# Editing a nanobody against a YwqK family antitoxin

The target was a YwqK family toxin-antitoxin system antitoxin from Corallococcus aberystwythensis, possibly a single domain of it: MASKSEDVASMDELEPDELLQMCCEGVPFTGVAVEFHLNGARRSEIEYVQGVQSGGSRDYSLEGVLVYEARYLNGGLHGLVREWFPNGCVKSEAQYEFGIEVNYREWNTSGELVESRAISPESQLFPILKDRRRAHEQA

The starting binder was a 114-residue nanobody: QVQLQESGGGLVQAGGSLRLSCAASGSIVPINKAGWYRQAPGKQREFVAISTVRHPKDAGSVKGRFTISRDNAKNTVYLQMNSLEPEDTAVYYCNVKIDGEVYWGQGTQVTVSA

Folding the sequences together gives this model.
């Protein structure tokens, strides 16, 4: 069944409950929470479902330039995470699954790759990642 | 088993500063979300600050005087408390969400004298 239109709220209207769910007047919030810079320009947009981050998360500079974007599933990073330099060039890019970093790349302002890493099968997080992948596929 | 160790509380004169720490041990999974709450005598526990967004949020009652931050490498959450007022006197609790579960610290006393 398709969900209804998302509500938009100022982050100032939300407070966490003791389970760290973001709530509007005590009710877990579903919709987009926004923040503004002092000059009134949009600073951030964060999507919530029942008080938990799920969907997109975006930050903007004072000049309205997208400087950060991420995807969430059930409160954890899940999907592409990007940062940009003020000039619009990509600064970093990472892939997350179930809150675990799978890979990461970083560039300098000249566009040269300066950092690259990926999760190793020998990482203590790798068995957890495999378990979460398996659990998600079977759900 | 996850364990939280809070520290940094104490007695301070009005106008002073304190930094609270909350270190999580017993998990290799990083902290997903973290918050600070406080409870003054005879009052309900209230939200102080949360670090679940890229721009930390504090409660209106502290009006930008408190800043939550964290060091993911140390699995530690901090609360920097500036311009302290006697009304800030309370037991301060951290909580963290790790791997879907929420954990609470034991609390640390902060006392602000006039």
């Amino acid at each position: 069944m398709a969900s209804k239109s998302e509500d938009v709220a100022s982050m100032d209207e939300l407070e966490p409950d003791e389970l760290l769910q973001m709530c509007c007047e005590g009710v877990p919030f579903t919709g987009v929470a926004v923040e503004f810079h002092l000059n009134g320009a949009r600073r951030s947009e964060i999507e919530y479902v029942q008080g938990v981050q799920s969907g997109g998360s975006r930050d903007y500079s004072l000049e309205g330039v997208l400087v950060y974007e991420a995807r969430y599933l059930n409160g954890g990073l899940h999907g592409l995470v990007r940062e940009w330099f003020p000039n619009g060039c990509v600064k970093s890019e990472a892939q997350y699954e179930f809150g675990i970093e799978v890979n990461y790349r970083e560039w300098n302002t000249s566009g040269e790759l300066v950092e690259s890493r990926a999760i190793s099968p020998e990482s203590q997080l790798f068995p957890i990642l495999k378990d979460r992948r398996r659990a998600h596929e079977q759900a | 088993q996850v364990q939280l160790q809070e520290s940094g509380g104490g007695l301070v004169q009005a106008g002073g500063s304190l930094r609270l720490s909350c270190a999580a041990s017993g998990s290799i999974v990083p902290i997903n979300k973290a918050g600070w709450y406080r409870q003054a005598p005879g009052k309900q526990r209230e939200f102080v600050a949360i670090s679940t967004v890229r721009h930390p949020k504090d409660a209106g009652s502290v009006k930008g005087r408190f800043t939550i931050s964290r060091d993911n490498a140390k699995n530690t959450v901090y609360l920097q408390m500036n311009s302290l007022e006697p009304e800030d006197t309370a037991v301060y609790y951290c909580n963290v969400k790790i791997d879907g579960e929420v954990y609470w610290g034991q609390g640390t006393q902060v006392t602000v004298s006039a």

Numbering is sequential along each chain and follows no antibody scheme. The nanobody's framework and CDR3 lay along target residues Glu15 to Leu20, where acidic and hydrophobic side chains mix. CDR2 reached the strands carrying target Asp59, Tyr68 and Glu83, while CDR1 and CDR3 met the region from target Gln124 to Arg132. Every structure here, and every gain, loss or tie in binding, was computed rather than measured.

## K33L

Binder Lys33, in CDR1, rested against target Leu20. With leucine there, predicted affinity rose, and the edit was kept. Leu33 held the same contact, and binder Ile28 gained one with target Leu125. A hydrophobic side chain probably suits Leu20 better than a charged one does.

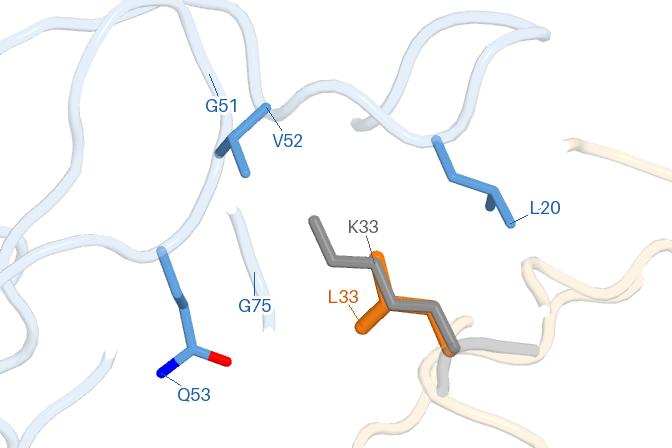
K33L near target Leu20, Val52 and Gln53, with the old side chain gray, the new one orange and target residues blue. The close-ups each come from a single predicted structure, whose polar contacts are dashed; the description keeps to bonds found in a majority of the models.

## K97R

In CDR3, Lys97 only grazed target Leu19, Leu20 and Val52. Arginine left predicted binding essentially unchanged and was not kept. It hydrogen-bonded to the backbone of both leucines, but such bonds may merely replace those made with water.

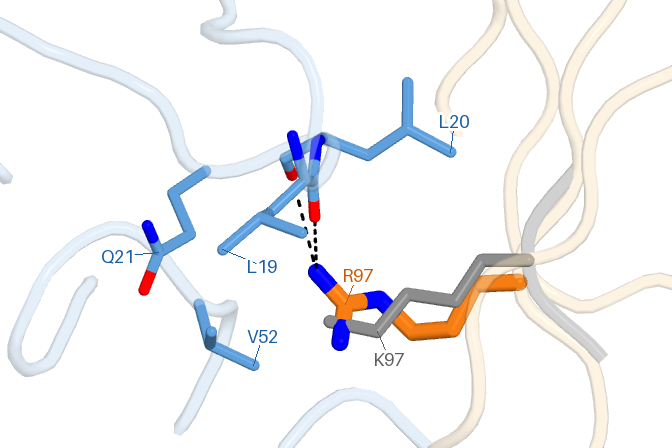
K97R beside target Leu19, Leu20, Gln21 and Val52.

## V53P

Val53, in CDR2, had no consistent contact with the target. The calculation was indifferent to proline, so valine stayed. Pro53 also lacked a steady partner, which fits the tie.

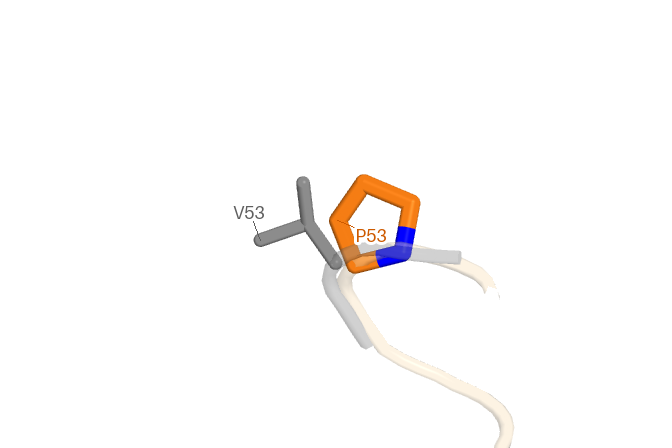
V53P, with no target residue near enough to be drawn.

## R54K+N95Y+D99F

Arg54, in CDR2, formed salt bridges with target Asp59 and Glu83 and leaned on Tyr68. In CDR3, Asn95 touched target Leu20, and Asp99 paired with target Arg132.

This design was a poorer predicted binder and was dropped. Lys54 retained only Tyr68, Tyr95 still met Leu20, and Phe99 lay against target Gly76, Phe98 and Arg132. The three lost salt bridges are a plausible cause, though no single edit can be blamed.

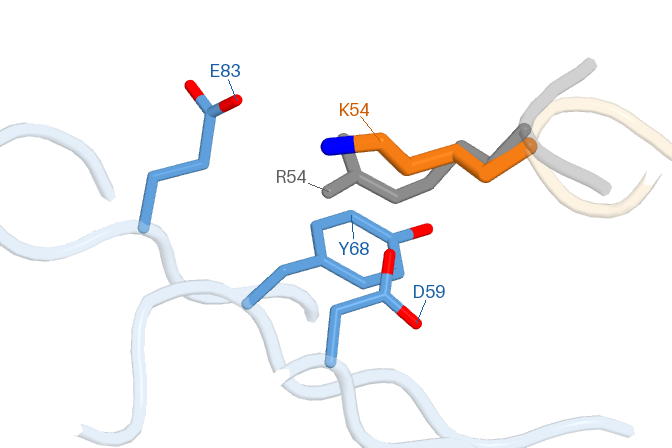
R54K with target Asp59, Tyr68 and Glu83.

## R54F

Here Arg54, the partner of target Asp59, Glu83 and Tyr68, was changed alone. Phenylalanine was predicted to impair binding and was discarded. The ring reached Tyr68 but could not pair with either acid, the likely cost. Binder Arg45 also lost its salt bridge to target Glu18.

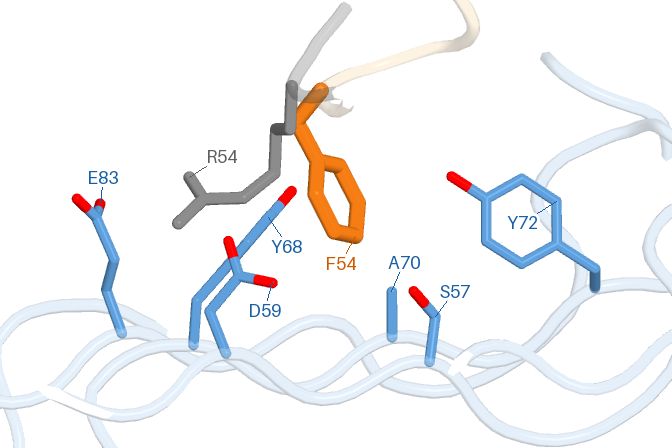
R54F among target Asp59, Tyr68, Tyr72 and Glu83.

## T52D

Thr52, in CDR2, just brushed target Gln53. Aspartate came out ahead in the prediction and joined K33L in the best design so far. Its carboxylate accepted a hydrogen bond from Gln53, while binder Tyr37 and Lys97 gained bonds to the target backbone at Pro16 and Leu19, respectively. The new polar anchor may have seated the whole nanobody better.

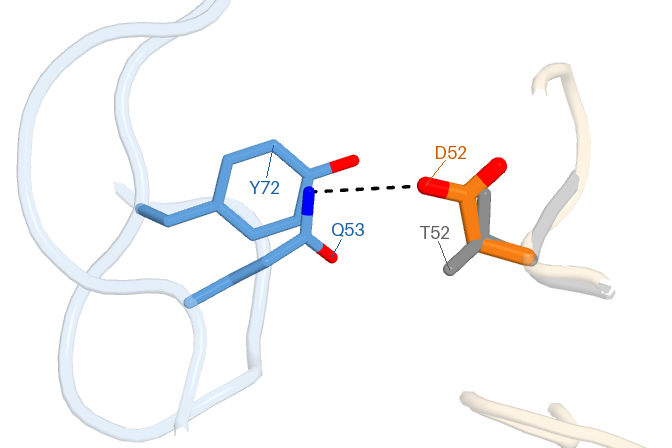
T52D next to target Gln53 and Tyr72.

## R54V

Arg54 still bridged target Asp59 and Glu83 beside Tyr68. With valine in its place, predicted affinity fell sharply, so arginine remained. Val54 touched only Tyr68, and its short, nonpolar side chain presumably left both acids without a compensating charge.

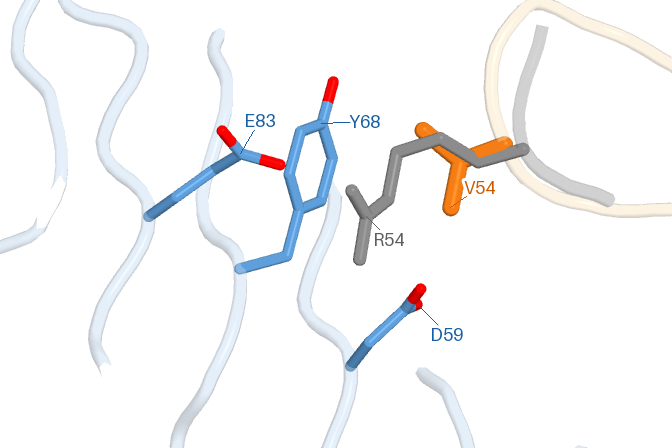
R54V facing target Asp59, Tyr68 and Glu83.

## R54Y

Tyrosine was next to replace Arg54 at the target's two acids and Tyr68. The calculation strongly disfavored it, and it was set aside. Only the Tyr68 contact survived, and the backbone bonds gained with T52D disappeared. A hydroxyl apparently could not stand in for arginine's broad, positively charged guanidinium group.

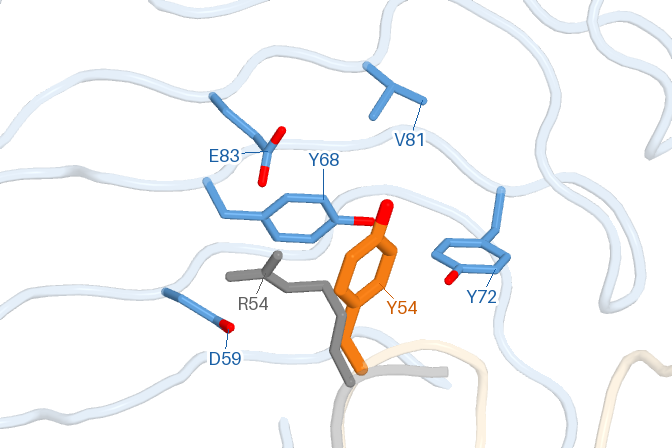
R54Y surrounded by target Asp59, Tyr68, Tyr72, Val81 and Glu83.

## P30V+H55R+A59G

Pro30, in CDR1, skimmed target Gly99. In CDR2, His55 touched target Ile46 and hydrogen-bonded to target Asp59, while binder Ala59 had no steady partner.

The combination came out far behind in the prediction and was dropped. Val30 met target Gly99 and Ile100, Arg55 formed a salt bridge with Asp59 but left Ile46, and Gly59 remained unengaged. Binder Tyr37, Asp52 and Lys57 each lost a hydrogen bond. Those losses may have outweighed the new contacts, but the three edits' effects cannot be separated.

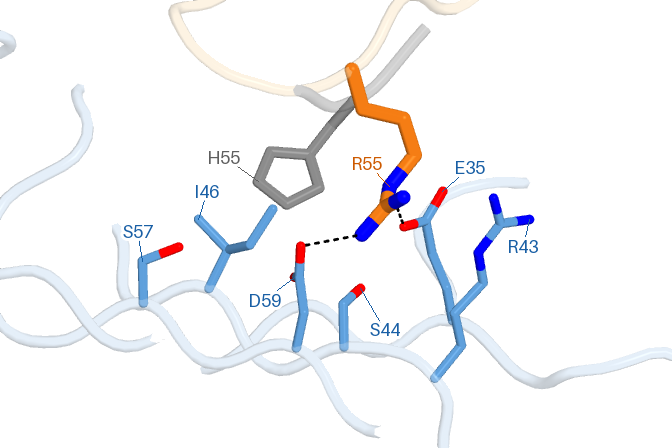
H55R near target Glu35, Arg43, Ile46 and Asp59.

## I28T

Ile28, in CDR1, nestled against target Gln124, Leu125 and Ile128. Threonine made no appreciable difference to predicted affinity, and isoleucine stayed. The smaller, similarly branched side chain preserved all three contacts, suggesting that this patch tolerates some polarity.

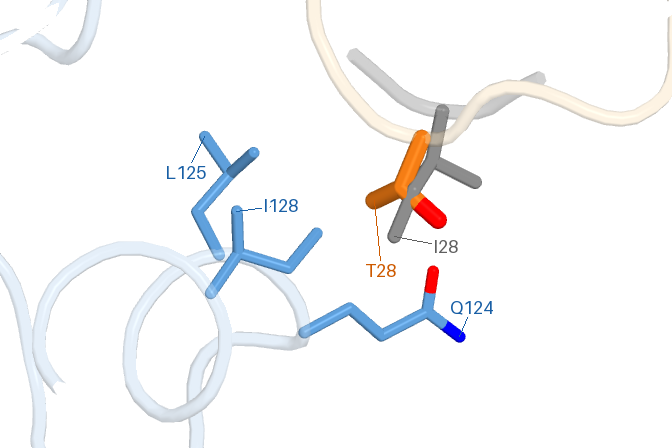
I28T against target Gln124, Leu125 and Ile128.

## N32D+V53P+P56A

Asn32, in CDR1, hydrogen-bonded to the backbone of target Gly75. In CDR2, Val53 had no regular contact, and Pro56 lightly touched target Glu35.

Together these edits were predicted to improve binding, and all three were carried forward. Asp32 gave up the hydrogen bond, Pro53 settled against target Leu77, and Ala56 had no steady contact. Binder Asp52 also fitted more closely against target Gln53. Moving a proline may have reshaped CDR2 usefully, but V53P alone had been neutral in an earlier background, so the credit belongs to the set.

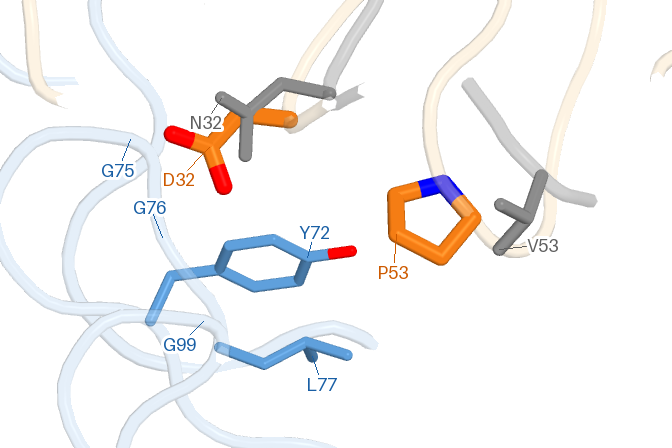
N32D and V53P near target Tyr72, Gly75, Gly76, Leu77 and Gly99.

## P53R

The new Pro53 sat against target Leu77. Arginine came out level in the prediction, so proline was retained. Arg53 kept Leu77 and hydrogen-bonded to the backbone of target Gly99, but binder Lys97 lost its bond to target Leu19, perhaps cancelling the gain.

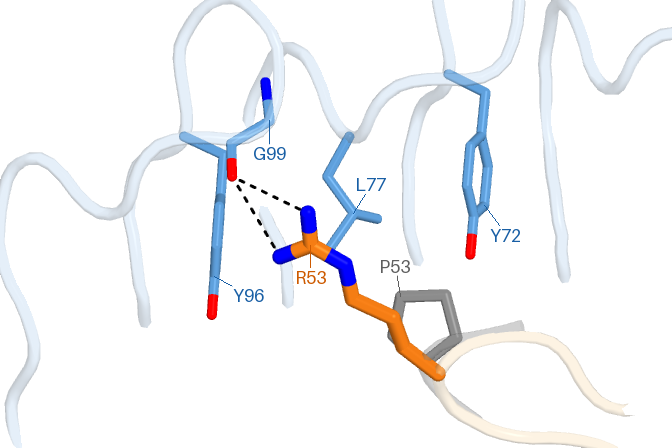
P53R with target Tyr72, Leu77, Tyr96 and Gly99.

## V29F

Val29, in CDR1, contacted target Ile128. Phenylalanine was neither favored nor disfavored by the calculation and was not adopted. The larger ring also reached target Ile100 and Leu125, while binder Asp52 lost hold of target Gln53. Extra hydrophobic contact here may have been offset by a poorer fit there.

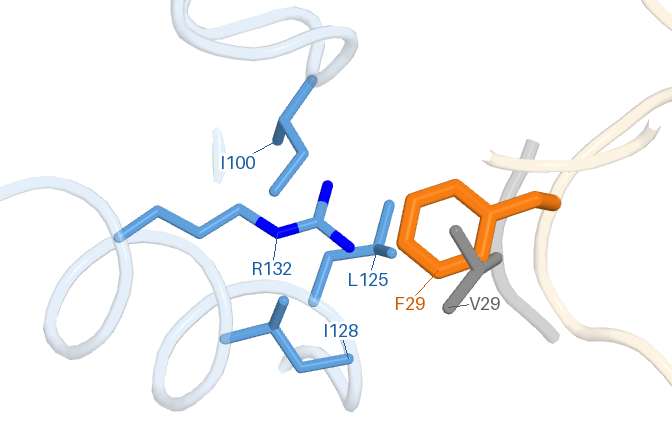
V29F among target Ile100, Leu125, Ile128 and Arg132.

## D99Y

Asp99, in CDR3, made a salt bridge with target Arg132. Predicted affinity held steady with tyrosine, and aspartate stayed. Tyr99 lay against target Phe98 and Arg132, so aromatic contact seems to have been a fair exchange for the charge pair.

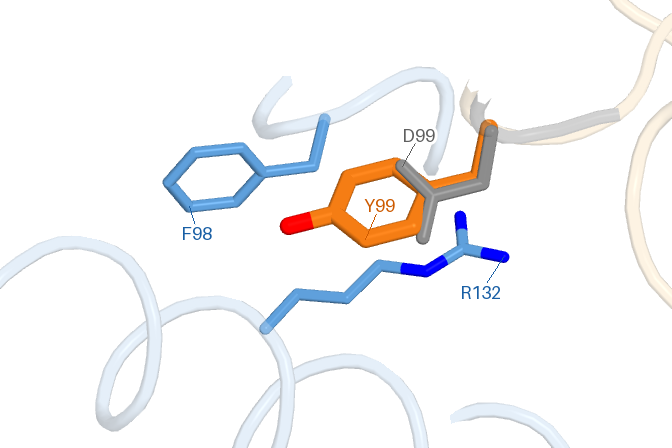
D99Y beside target Phe98 and Arg132.

## I50Y

Ile50, in CDR2, fitted against target Pro16 and Leu20. Tyrosine gave a poorer predicted binder and was discarded. It added target Met22, but binder Tyr37, Pro53 and Lys57 lost contacts with target Leu20, Leu77 and Met11, respectively. The ring was probably too bulky to fit without displacing other parts of the interface.

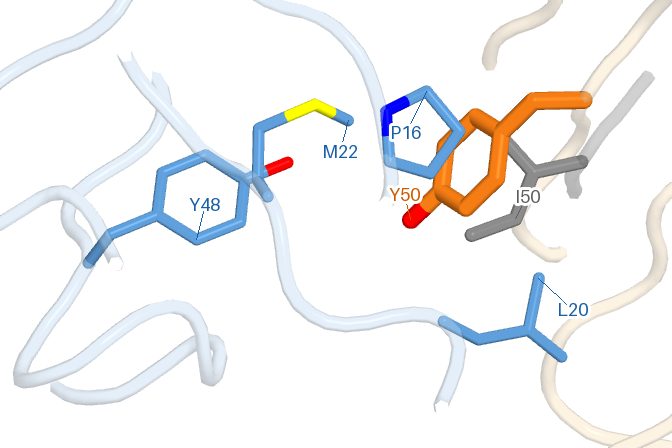
I50Y near target Pro16, Leu20, Met22 and Tyr48.

## I28W

Ile28 still lay against target Gln124, Leu125 and Ile128. Tryptophan left predicted binding about where it was and was not kept. It made only glancing contact with the three residues, which hints that close packing here contributes little.

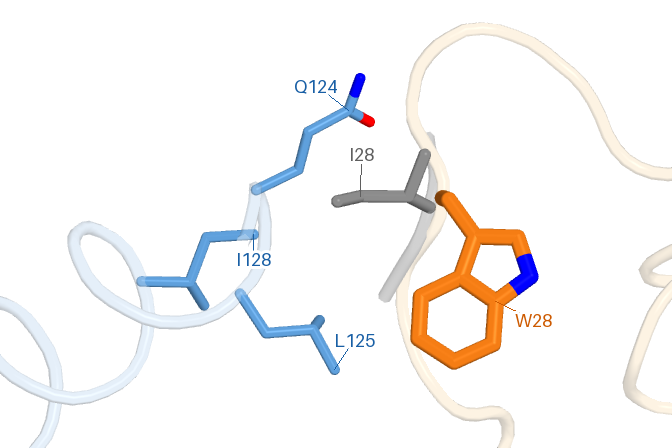
I28W by target Gln124, Leu125 and Ile128.

## D52L

Asp52 touched and hydrogen-bonded to target Gln53. Leucine was disfavored by the calculation, so aspartate remained. Leu52 instead met target Met11 and Met22, while binder His55 switched from target Asp59 to Glu35 and Pro53 from target Leu77 to Tyr72. Losing the polar anchor probably let CDR2 shift into a less suitable position.

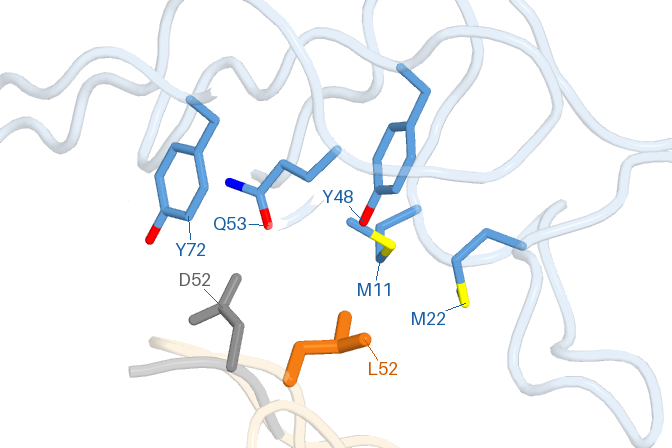
D52L among target Met11, Met22, Tyr48, Gln53 and Tyr72.

## The final design and what the target wants

The best design overall carried N32D+K33L+T52D+V53P+P56A. It was a far better predicted binder than the start, with a confidently modelled interface.

Its sequence was: QVQLQESGGGLVQAGGSLRLSCAASGSIVPIDLAGWYRQAPGKQREFVAISDPRHAKDAGSVKGRFTISRDNAKNTVYLQMNSLEPEDTAVYYCNVKIDGEVYWGQGTQVTVSA

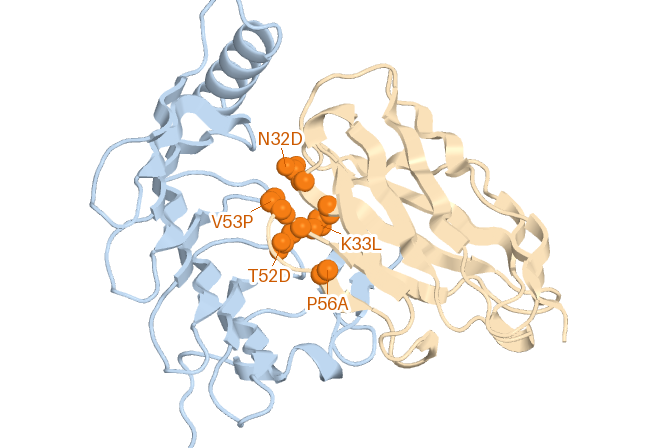
The final complex, with the target pale blue, the binder pale orange and side chains that differ from the start as orange spheres.

The predictions most clearly favor arginine at binder position 54, bridging target Asp59 and Glu83. They also favor aspartate at 52, facing target Gln53, and compact hydrophobic side chains around target Leu20: leucine at 33 and isoleucine at 50. Asp32, Pro53 and Ala56 are favored only as a group.

Other binder residues carried the modelled interface without being tested alone. Tyr37, Arg45, Phe47, Asn95, Val102 and Trp104 lined target Glu15 to Leu20, His55 bonded to target Asp59, and Lys57 to the backbone of target Met11 and Leu14. Binder positions 28, 29, 53, 97 and 99 tolerated the single substitutions tried, without predicted gain.

The predictions argue against uncharged residues at 54, a hydrophobic replacement for Asp52 and a bulky ring at 50. They favor judging a new contact by what it costs elsewhere, since added contacts often came with no net benefit.